The starting design is a 63-residue minibinder built from several strands and a helix, and it has no reliably predicted way of sitting on its target, a GyrI-like domain-containing protein from Betaproteobacteria.

Target sequence: MQAKLEAKVLNLPPVNIAYQRYIGPYGPGIGKFWNDTFMPWCVANHVERHATFGIAHDDPHQTDPEKCRYDAGVEVAGDFKAIEPTYLTTLPGGRYAVAEFAGTATEIGAAWTTLFREWLPANGWQVDNRPCFERYLPDTKFDAKTGAFECELCISVRPL

Starting binder sequence: MIKYYTFTFRLFLKGEWRDVIVDVEFDEDEDELVSLDVSDKDVTNKYLIFIPRYIYGYLQENK

Here is the predicted structure of the unmutated complex.
Amino acid sequence: MQAKLEAKVLNLPPVNIAYQRYIGPYGPGIGKFWNDTFMPWCVANHVERHATFGIAHDDPHQTDPEKCRYDAGVEVAGDFKAIEPTYLTTLPGGRYAVAEFAGTATEIGAAWTTLFREWLPANGWQVDNRPCFERYLPDTKFDAKTGAFECELCISVRPL
Amino acid sequence: MIKYYTFTFRLFLKGEWRDVIVDVEFDEDEDELVSLDVSDKDVTNKYLIFIPRYIYGYLQENK
């Protein structure tokens, strides 16, 4: 069964995040980074139940895979303090195309492609300079039978 | 064809590092997980989201 992808343009608030950076090929290394490095940090710092963010900064078709940058982030309070290798930033607020994704790891790439190549232009939008990210809400659902998960695909947008 | 795989993850659970075993049945014809069994009940949904993402990516790269 194919997931249906519907998006809406919403004004999102800015979000303070604590993040750690993965540098390398986009693939299973990102999943390993979440499980072996970032989520353990979140648990140790008691923020594992906050919203989390996956932020790809590079296009692997245009950037050497060994140099691609990806940030794993978690929402934190404005007075949160972090030390290396954890850094603080604010994800900008404003207009985002937001799609509710439900599917497996093999389906999420196609969902992103559909948003960028089909949905945005068909609806009068182009990607903006602000980050695009996957947002995982605190109560994110997971289907252990299939490995299907939910997240929000968020693309910063501006009018065509 | 259904294949069985076992993965080990080193996760931080309830204040300590644990080795967590994940057993997987994978349908190679459909490129789909059939089942996923996690050895430690303290593994939370936030970990569970990224375990299949690693597994799918690993299996895709080793085709």
């Amino acid at each position: 069964m194919q997931a249906k992808l519907e998006a809406k343009v919403l004004n999102l608030p800015p979000v303070n995040i604590a993040y750690q950076r993965y540098i390398g090929p986009y693939g299973p290394g990102i999943g390993k980074f979440w499980n072996d490095t970032f989520m353990p940090w979140c648990v140790a710092n008691h923020v594992e139940r906050h919203a989390t963010f996956g932020i790809a900064h590079d296009d692997p078709h245009q950037t050497d895979p060994e140099k691609c940058r990806y940030d794993a982030g978690v929402e934190v309070a404005g007075d949160f303090k972090a030390i290396e290798p954890t850094y603080l930033t604010t994800l900008p607020g404003g207009r985002y195309a937001v799609a509710e994704f439900a599917g497996t790891a093999t389906e999420i790439g196609a969902a992103w492609t559909t948003l960028f190549r089909e949905w945005l232009p068909a609806n009068g939008w182009q990607v903006d300079n602000r980050p695009c990210f996957e947002r995982y809400l605190p109560d994110t659902k997971f289907d252990a039978k299939t490995g299907a998960f939910e997240c929000e695909l968020c693309i910063s947008v501006r009018p065509l | 064809m259904i294949k069985y795989y076992t993965f080990t993850f080193r996760l931080f659970l309830k204040g300590e590092w644990r080795d967590v075993i994940v057993d997987v049945e994978f349908d190679e014809d459909e490129d789909e997980l059939v089942s996923l069994d996690v050895s430690d009940k303290d593994v939370t949904n936030k970990y569970l989201i990224f375990i299949p993402r690693y597994i799918y990516g690993y299996l895709q790269e080793n085709k």

All structures and binding effects described here are computed, and none has been measured in a laboratory. Each variant is built on and compared with the reference, the best design up to that point. Mutations are always in the binder.

## Variant 1: F50W/G57Y

F50W/G57Y, both in the binder's helix, is predicted to be helpful. The design now has a defined pose, in which Trp50 rests against the target's Gly31, Trp34 and Tyr136, and Tyr57 covers the target's Gly27 and Pro28. Glycine and proline offer surfaces that a flat ring can approach closely, so the added aromatic area plausibly anchors the helix. Replacing the binder's glycine may also steady it. The two contributions cannot be separated, and the pair becomes the reference.

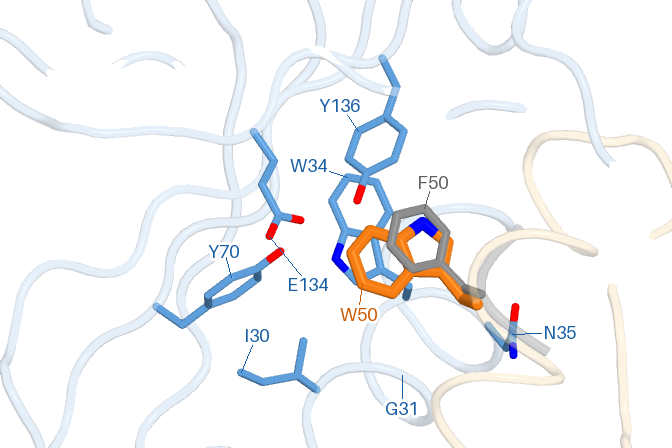
F50W, with the old side chain in gray, the new one in orange and target residues, including Gly31, Trp34 and Tyr136, in blue. Each close-up shows one of several predicted models, with close polar atoms joined by dashes; the text follows the consensus of the predictions, so the two can differ.

## Variant 2: P52N

P52N is expected to help greatly. Like the proline, Asn52 lies against the target's Phe142, and it adds a hydrogen bond to the backbone of the target's Gly147. The binder's Ile49 also reaches Phe142, while its Arg53 loses contact with the target's Ala105. Proline lacks the amide hydrogen that a helix needs, so its removal may matter as much as the new bond. Asn52 is carried forward.

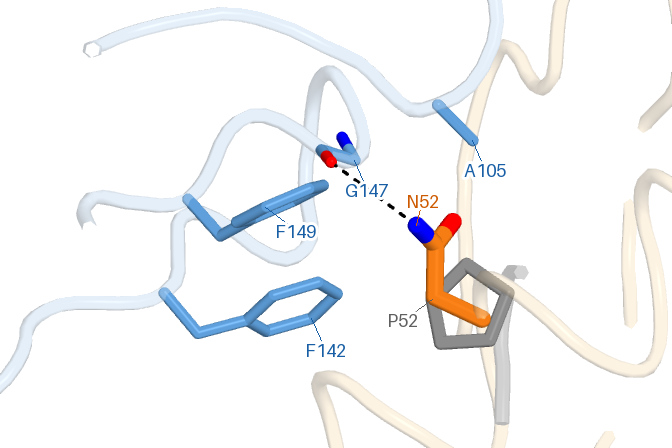
P52N beside the target's Ala105, Phe142, Gly147 and Phe149.

## Variant 3: Y47I

Y47I, in the helix, is predicted to be harmful. Tyr47 spans the target's Met39 and Pro40, whereas isoleucine keeps Met39 and makes a backbone hydrogen bond to the target's Asn35. Elsewhere, the binder's Leu11 gains the target's Asn35 and Trp50 gains Gly31, but Phe12 loses Ala44 and Tyr54 loses Gly31. A short, branched side chain probably covers this face of the target's helix less well than a ring. Tyr47 stays.

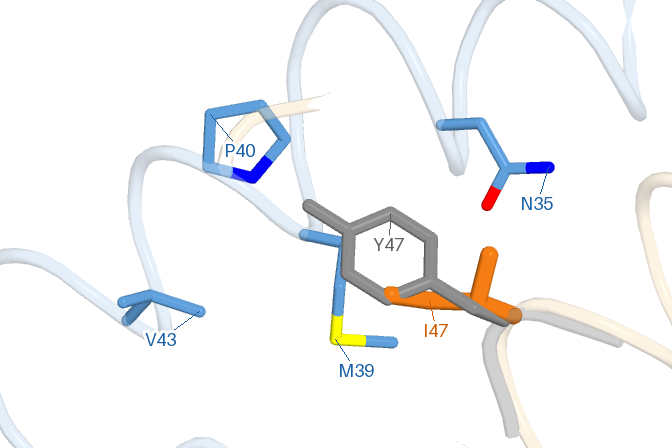
Y47I with the target's Asn35, Met39, Pro40 and Val43.

## Variant 4: N45D

N45D is predicted to be harmless, with no clear gain. Asn45, in the helix, hydrogen-bonds to the backbone of the target's Thr140 and touches Phe142. Aspartate keeps the Phe142 contact, adds Lys141 and bonds to the Phe142 backbone instead, while the binder's Lys46 loses the target's Tyr136 and Thr140. Either small polar residue seems able to find a backbone partner here. The reference is unchanged.

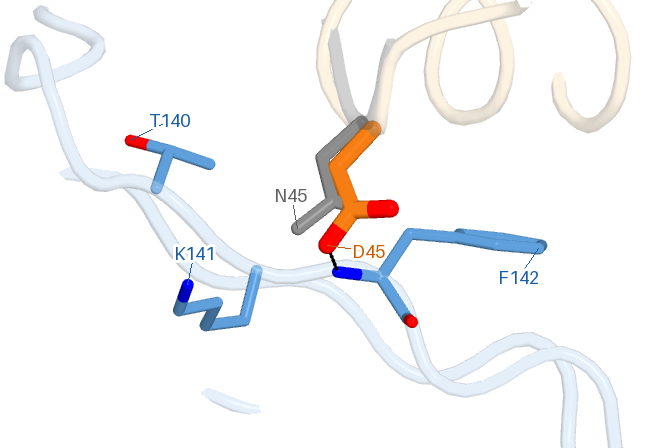
N45D next to the target's Thr140, Lys141 and Phe142.

## Variant 5: L48K

L48K is expected neither to help nor to hurt. Both side chains reach from the helix to the target's Phe142, and the binder's Tyr47 picks up the target's Asn35. Lysine's hydrocarbon stem can probably stand in for leucine while its charge stays in solvent. Leu48 is retained.

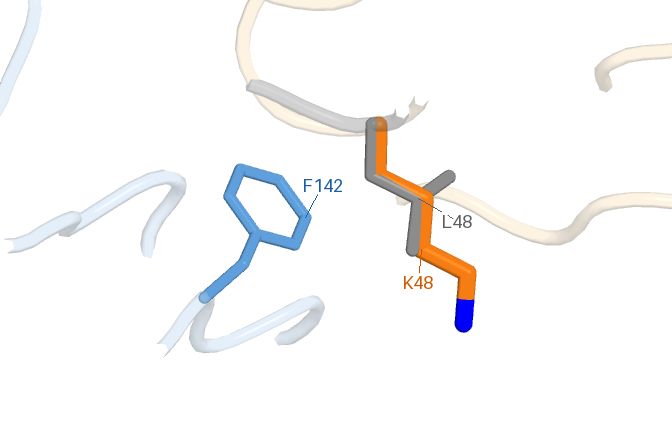
L48K and the target's Phe142.

## Variant 6: I51V

The prediction for I51V is that it is harmless. Ile51, in the helix, only grazes the target's Asn35. With valine, the backbone at 51 hydrogen-bonds to that residue, and the binder's Tyr47 also bonds to and rests on it, while Lys46 loses the target's Thr140. These small rearrangements bring no net advantage, so Ile51 stays.

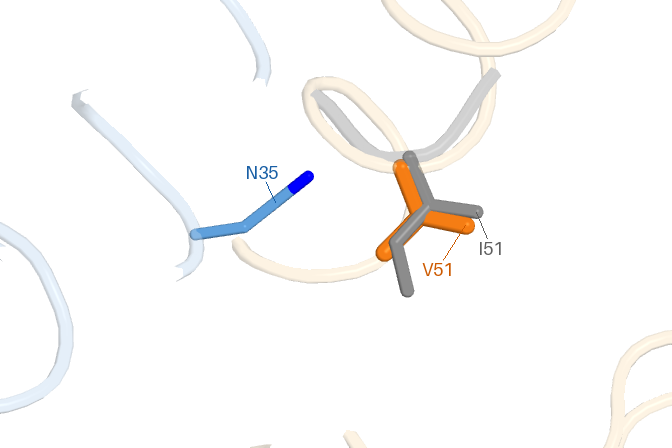
I51V near the target's Asn35.

## Variant 7: S35L

S35L, in the binder's third strand, is expected to help. Serine makes only glancing contact with the target's loop residues Ala144 and Lys145, while leucine reaches the ring of Phe142. A backbone-to-backbone hydrogen bond with Ala144 moves from the binder's Leu36 to Leu35, and the binder's Val34 settles against Lys145. The likely benefit is nonpolar cover for Phe142 from the strand, in addition to that from the helix. This variant becomes the reference.

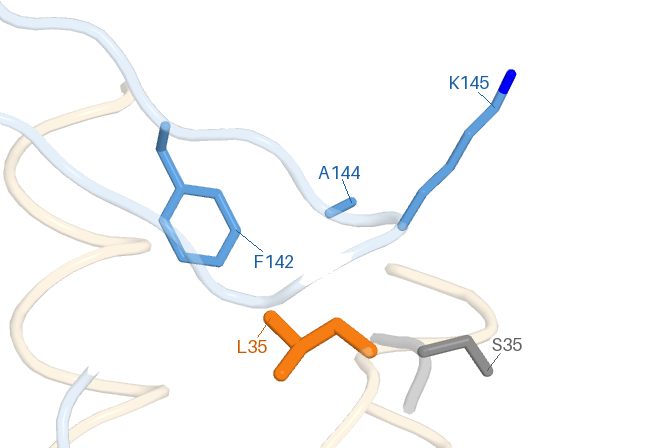
S35L with the target's Phe142, Ala144 and Lys145.

## Variant 8: Y47T/W50M

Y47T/W50M is predicted to be very harmful. In the reference, Tyr47 lies across the target's Asn35, Met39 and Pro40, but threonine scarcely reaches the first two. Met50 keeps the target's Trp34 and Tyr136, yet loses Gly31 and the backbone hydrogen bond to Asn35. A new contact between the binder's Leu35 and the target's Ala144 does not compensate. Removing both rings probably leaves the centre of the interface underfilled, which agrees with Y47I, though each mutation's share is unknown. Both rings are kept.

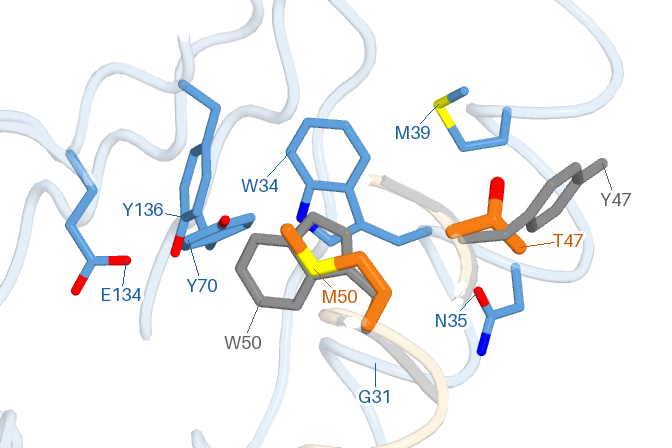
Y47T/W50M among the target's Gly31, Trp34, Asn35, Met39 and Tyr136.

## Variant 9: Y56K/Y58R

Y56K/Y58R, further along the helix, is expected to hurt severely. Tyr56 rests on the target's Ala105 and Thr106, and Tyr58 just brushes its Pro28. With both replaced by flexible, positively charged residues, the binder can no longer be placed with confidence. Tyr56 has more contact to lose, but the added charge or an effect on the binder's own fold could also be responsible. The tyrosines remain.

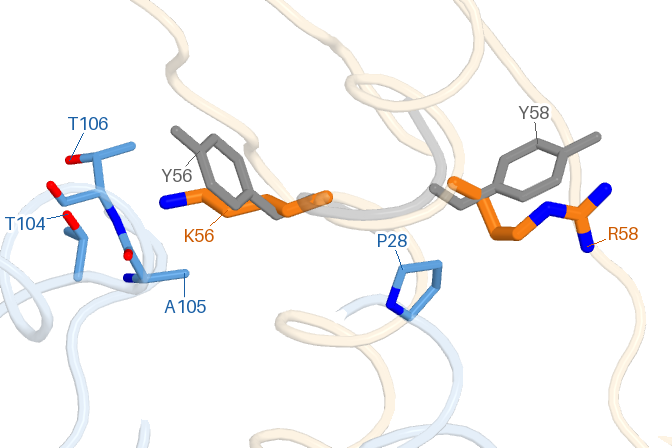
Y56K/Y58R, overlaid on the reference's pose, with the target's Pro28, Ala105 and Thr106.

## Variant 10: V34K/E61I

V34K/E61I is predicted to be harmless. Position 34, in the third strand, touches the target's Lys145 as either valine or lysine, and position 61, at the helix's end, touches the target's Pro28 as either glutamate or isoleucine. These peripheral contacts appear fairly indifferent to charge, unless the two effects cancel. Neither mutation is adopted.

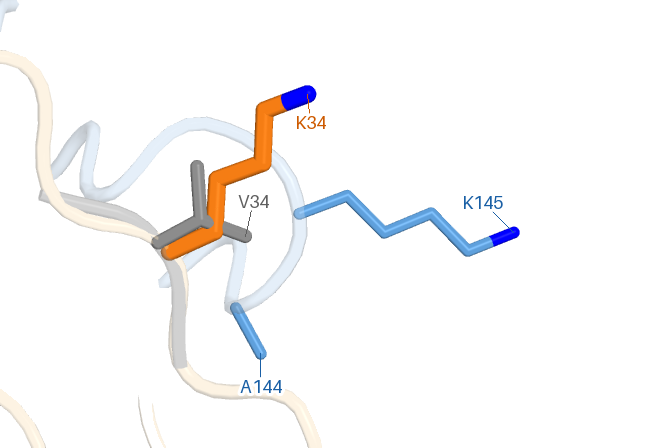
V34K beside the target's Ala144 and Lys145.

## Variant 11: D31E

D31E is expected to make little difference. This third-strand position sits at the very edge of contact with the target's Thr106, and a longer side chain with the same charge engages it no further. The reference keeps Asp31.

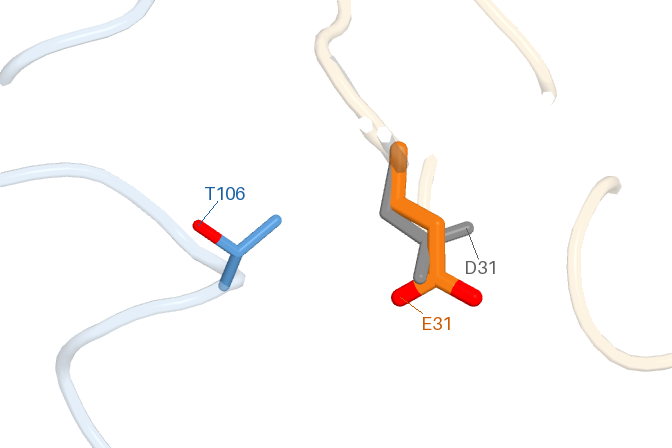
D31E and the target's Thr106.

## Variant 12: K46F/L48M

K46F/L48M, in the helix, is expected to hurt. Lys46 runs along the target's Met39, Tyr136 and Thr140 and hydrogen-bonds to the backbone of its His50. Phenylalanine gives up that bond and Thr140, and meets the target's Trp34 and Thr52 instead. Met48 touches the target's Phe142 as leucine does. The binder's Trp50 gains the target's Ile30, while Tyr57 loses Gly27, suggesting a slight shift of the helix. Since position 48 tolerates lysine, the rigid ring at 46 is the likelier cause, though it is not tested alone. The variant is set aside.

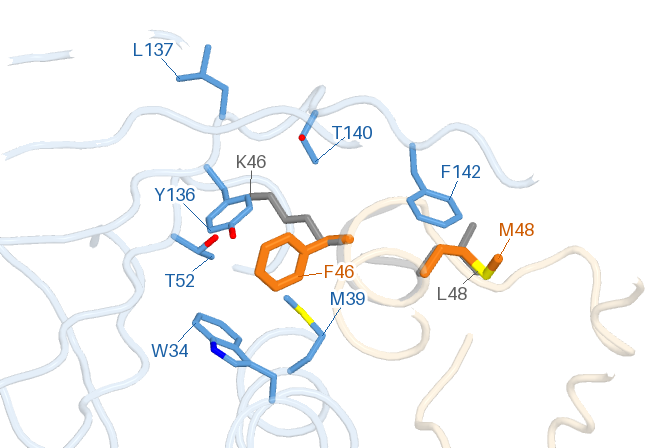
K46F/L48M with the target's Trp34, Met39, Thr52, Tyr136, Thr140 and Phe142.

## Variant 13: V34D/N52H

V34D/N52H is predicted to be harmful. Asp34 keeps valine's contact with the target's Lys145 but forms no salt bridge. Asn52, which in the current reference touches the target's Phe142 without its earlier hydrogen bond, gives way to a histidine that also presses on Gly147. The binder's Lys46 gains a hydrogen bond to the target's Thr52, but Arg53 loses the target's Ile108 and Tyr56 loses Ala105. Histidine may nudge the helix away from those residues, or aspartate may suit the strand poorly. Neither is carried forward.

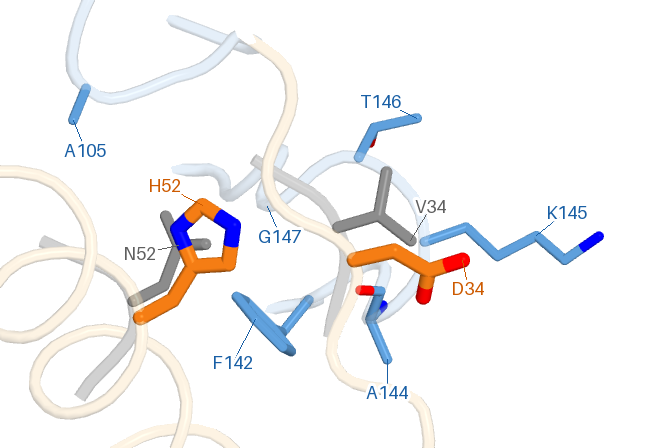
V34D/N52H near the target's Ala105, Phe142, Lys145 and Gly147.

## Variant 14: L11M

L11M, in the first strand, is expected to be harmless. Both residues merely skim the target's Asn35. The binder's Arg10 and Ile51 gain contact with Asn35 as Trp50 loses its backbone bond to it, Lys46 bonds to the target's Thr52, and Tyr47 loses the target's Pro40. The exchanges appear to balance, and Leu11 stays.

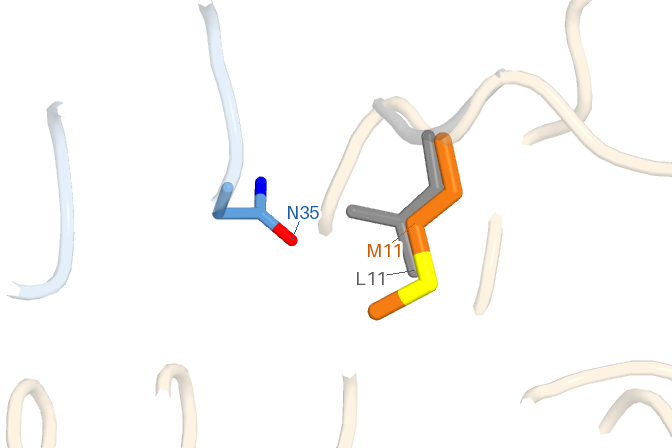
L11M next to the target's Asn35.

## Variant 15: F12L/Y54F

No real change is predicted for F12L/Y54F. From the first strand, Leu12 covers the target's Pro40, Val43 and Ala44 just as phenylalanine does. In the helix, Phe54 keeps tyrosine's contacts with the target's Pro28, Gly31 and Lys32. This suggests that position 12 needs nonpolar bulk but not necessarily a ring, and that the hydroxyl at 54 is dispensable. The reference stands.

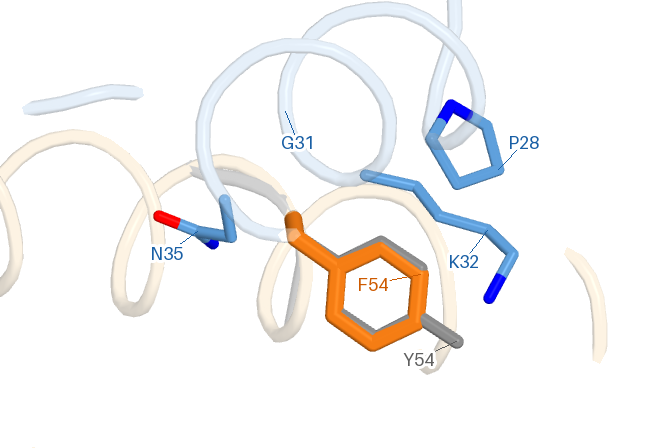
Y54F against the target's Pro28, Gly31 and Lys32.

## Variant 16: K46L

K46L is predicted to be harmless. Leucine keeps the target's Met39 and Tyr136 and adds Thr52, while giving up Thr140 and the hydrogen bond to the His50 backbone. The binder's Asn45 now rests on the target's Thr140 and Trp50 on Ile30, and Tyr47 loses Pro40. Lysine's charge and hydrogen bond therefore seem optional, so the setback with K46F/L48M more likely reflects shape than the missing bond. Lys46 is retained.

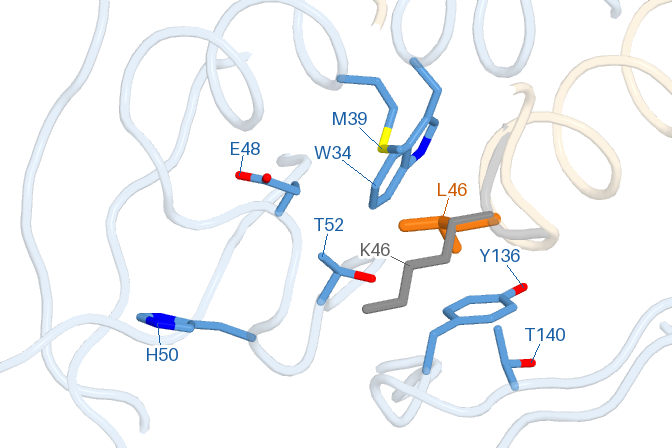
K46L with the target's Met39, His50, Thr52, Tyr136 and Thr140.

## Variant 17: F12V/N45F

F12V/N45F is expected to hurt badly. Val12 still touches the target's Pro40 and Val43 but falls short of Ala44. Phe45 lies on the target's Lys141 and Phe142, without asparagine's hydrogen bond to the Thr140 backbone. The disruption spreads along the helix: Lys46 loses the target's Tyr136, Tyr47 loses Pro40, and Trp50 loses its backbone bond to Asn35. Given the tolerance for Leu12 and Asp45, valine may be too small, phenylalanine too bulky and unable to bond, or both. The variant is not adopted.

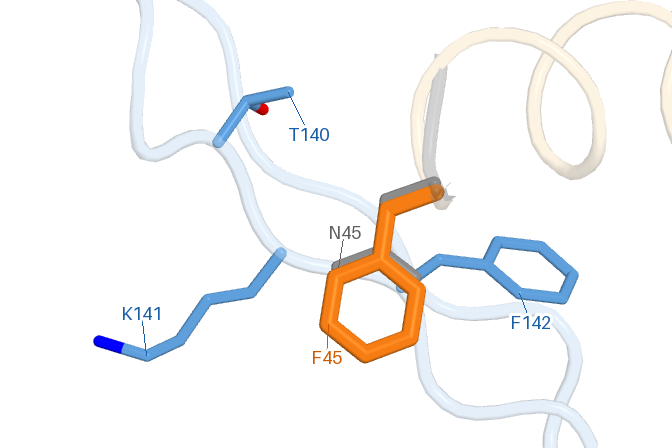
N45F beside the target's Thr140, Lys141 and Phe142.

## What this target wants

The best design overall is variant 7, which carries S35L/F50W/P52N/G57Y. It has a confidently modelled interface and is predicted to be a large improvement on the start.

Final binder sequence: MIKYYTFTFRLFLKGEWRDVIVDVEFDEDEDELVLLDVSDKDVTNKYLIWINRYIYYYLQENK

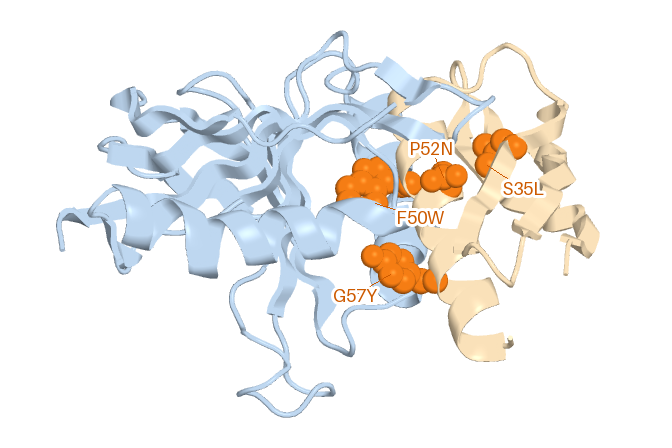
The final complex, with the target in pale blue, the binder in pale orange and the side chains that differ from the start as orange spheres.

The predictions favor an unbroken binder helix rich in aromatic side chains. Tyr47, Trp50, Tyr54 and Tyr57 line the target's surface from Gly27 to Pro40, with Trp50 also reaching Tyr136, and Tyr56 covers the target's Ala105 and Thr106. The binder's Arg53 forms a salt bridge with the target's Glu134 and a hydrogen bond with Tyr136, and Ile49 sits among the target's Tyr136, Phe142 and Phe149. Neither of these two positions is varied, so their importance is inferred from contacts alone.

Around the target's Phe142, the predictions favor leucine at binder position 35, asparagine at 52 and a small polar residue at 45. Position 12 suits phenylalanine or leucine against the target's Pro40, Val43 and Ala44, and position 46 suits lysine or leucine. Binder positions 11, 31, 48, 51 and 61 tolerate at least some substitution.

The predictions argue against proline at 52 and against shrinking Tyr47. On the evidence of paired mutations only, they also disfavor methionine at 50, positive charges at 56 and 58, valine at 12, aspartate at 34, and rings at 45, 46 or 52.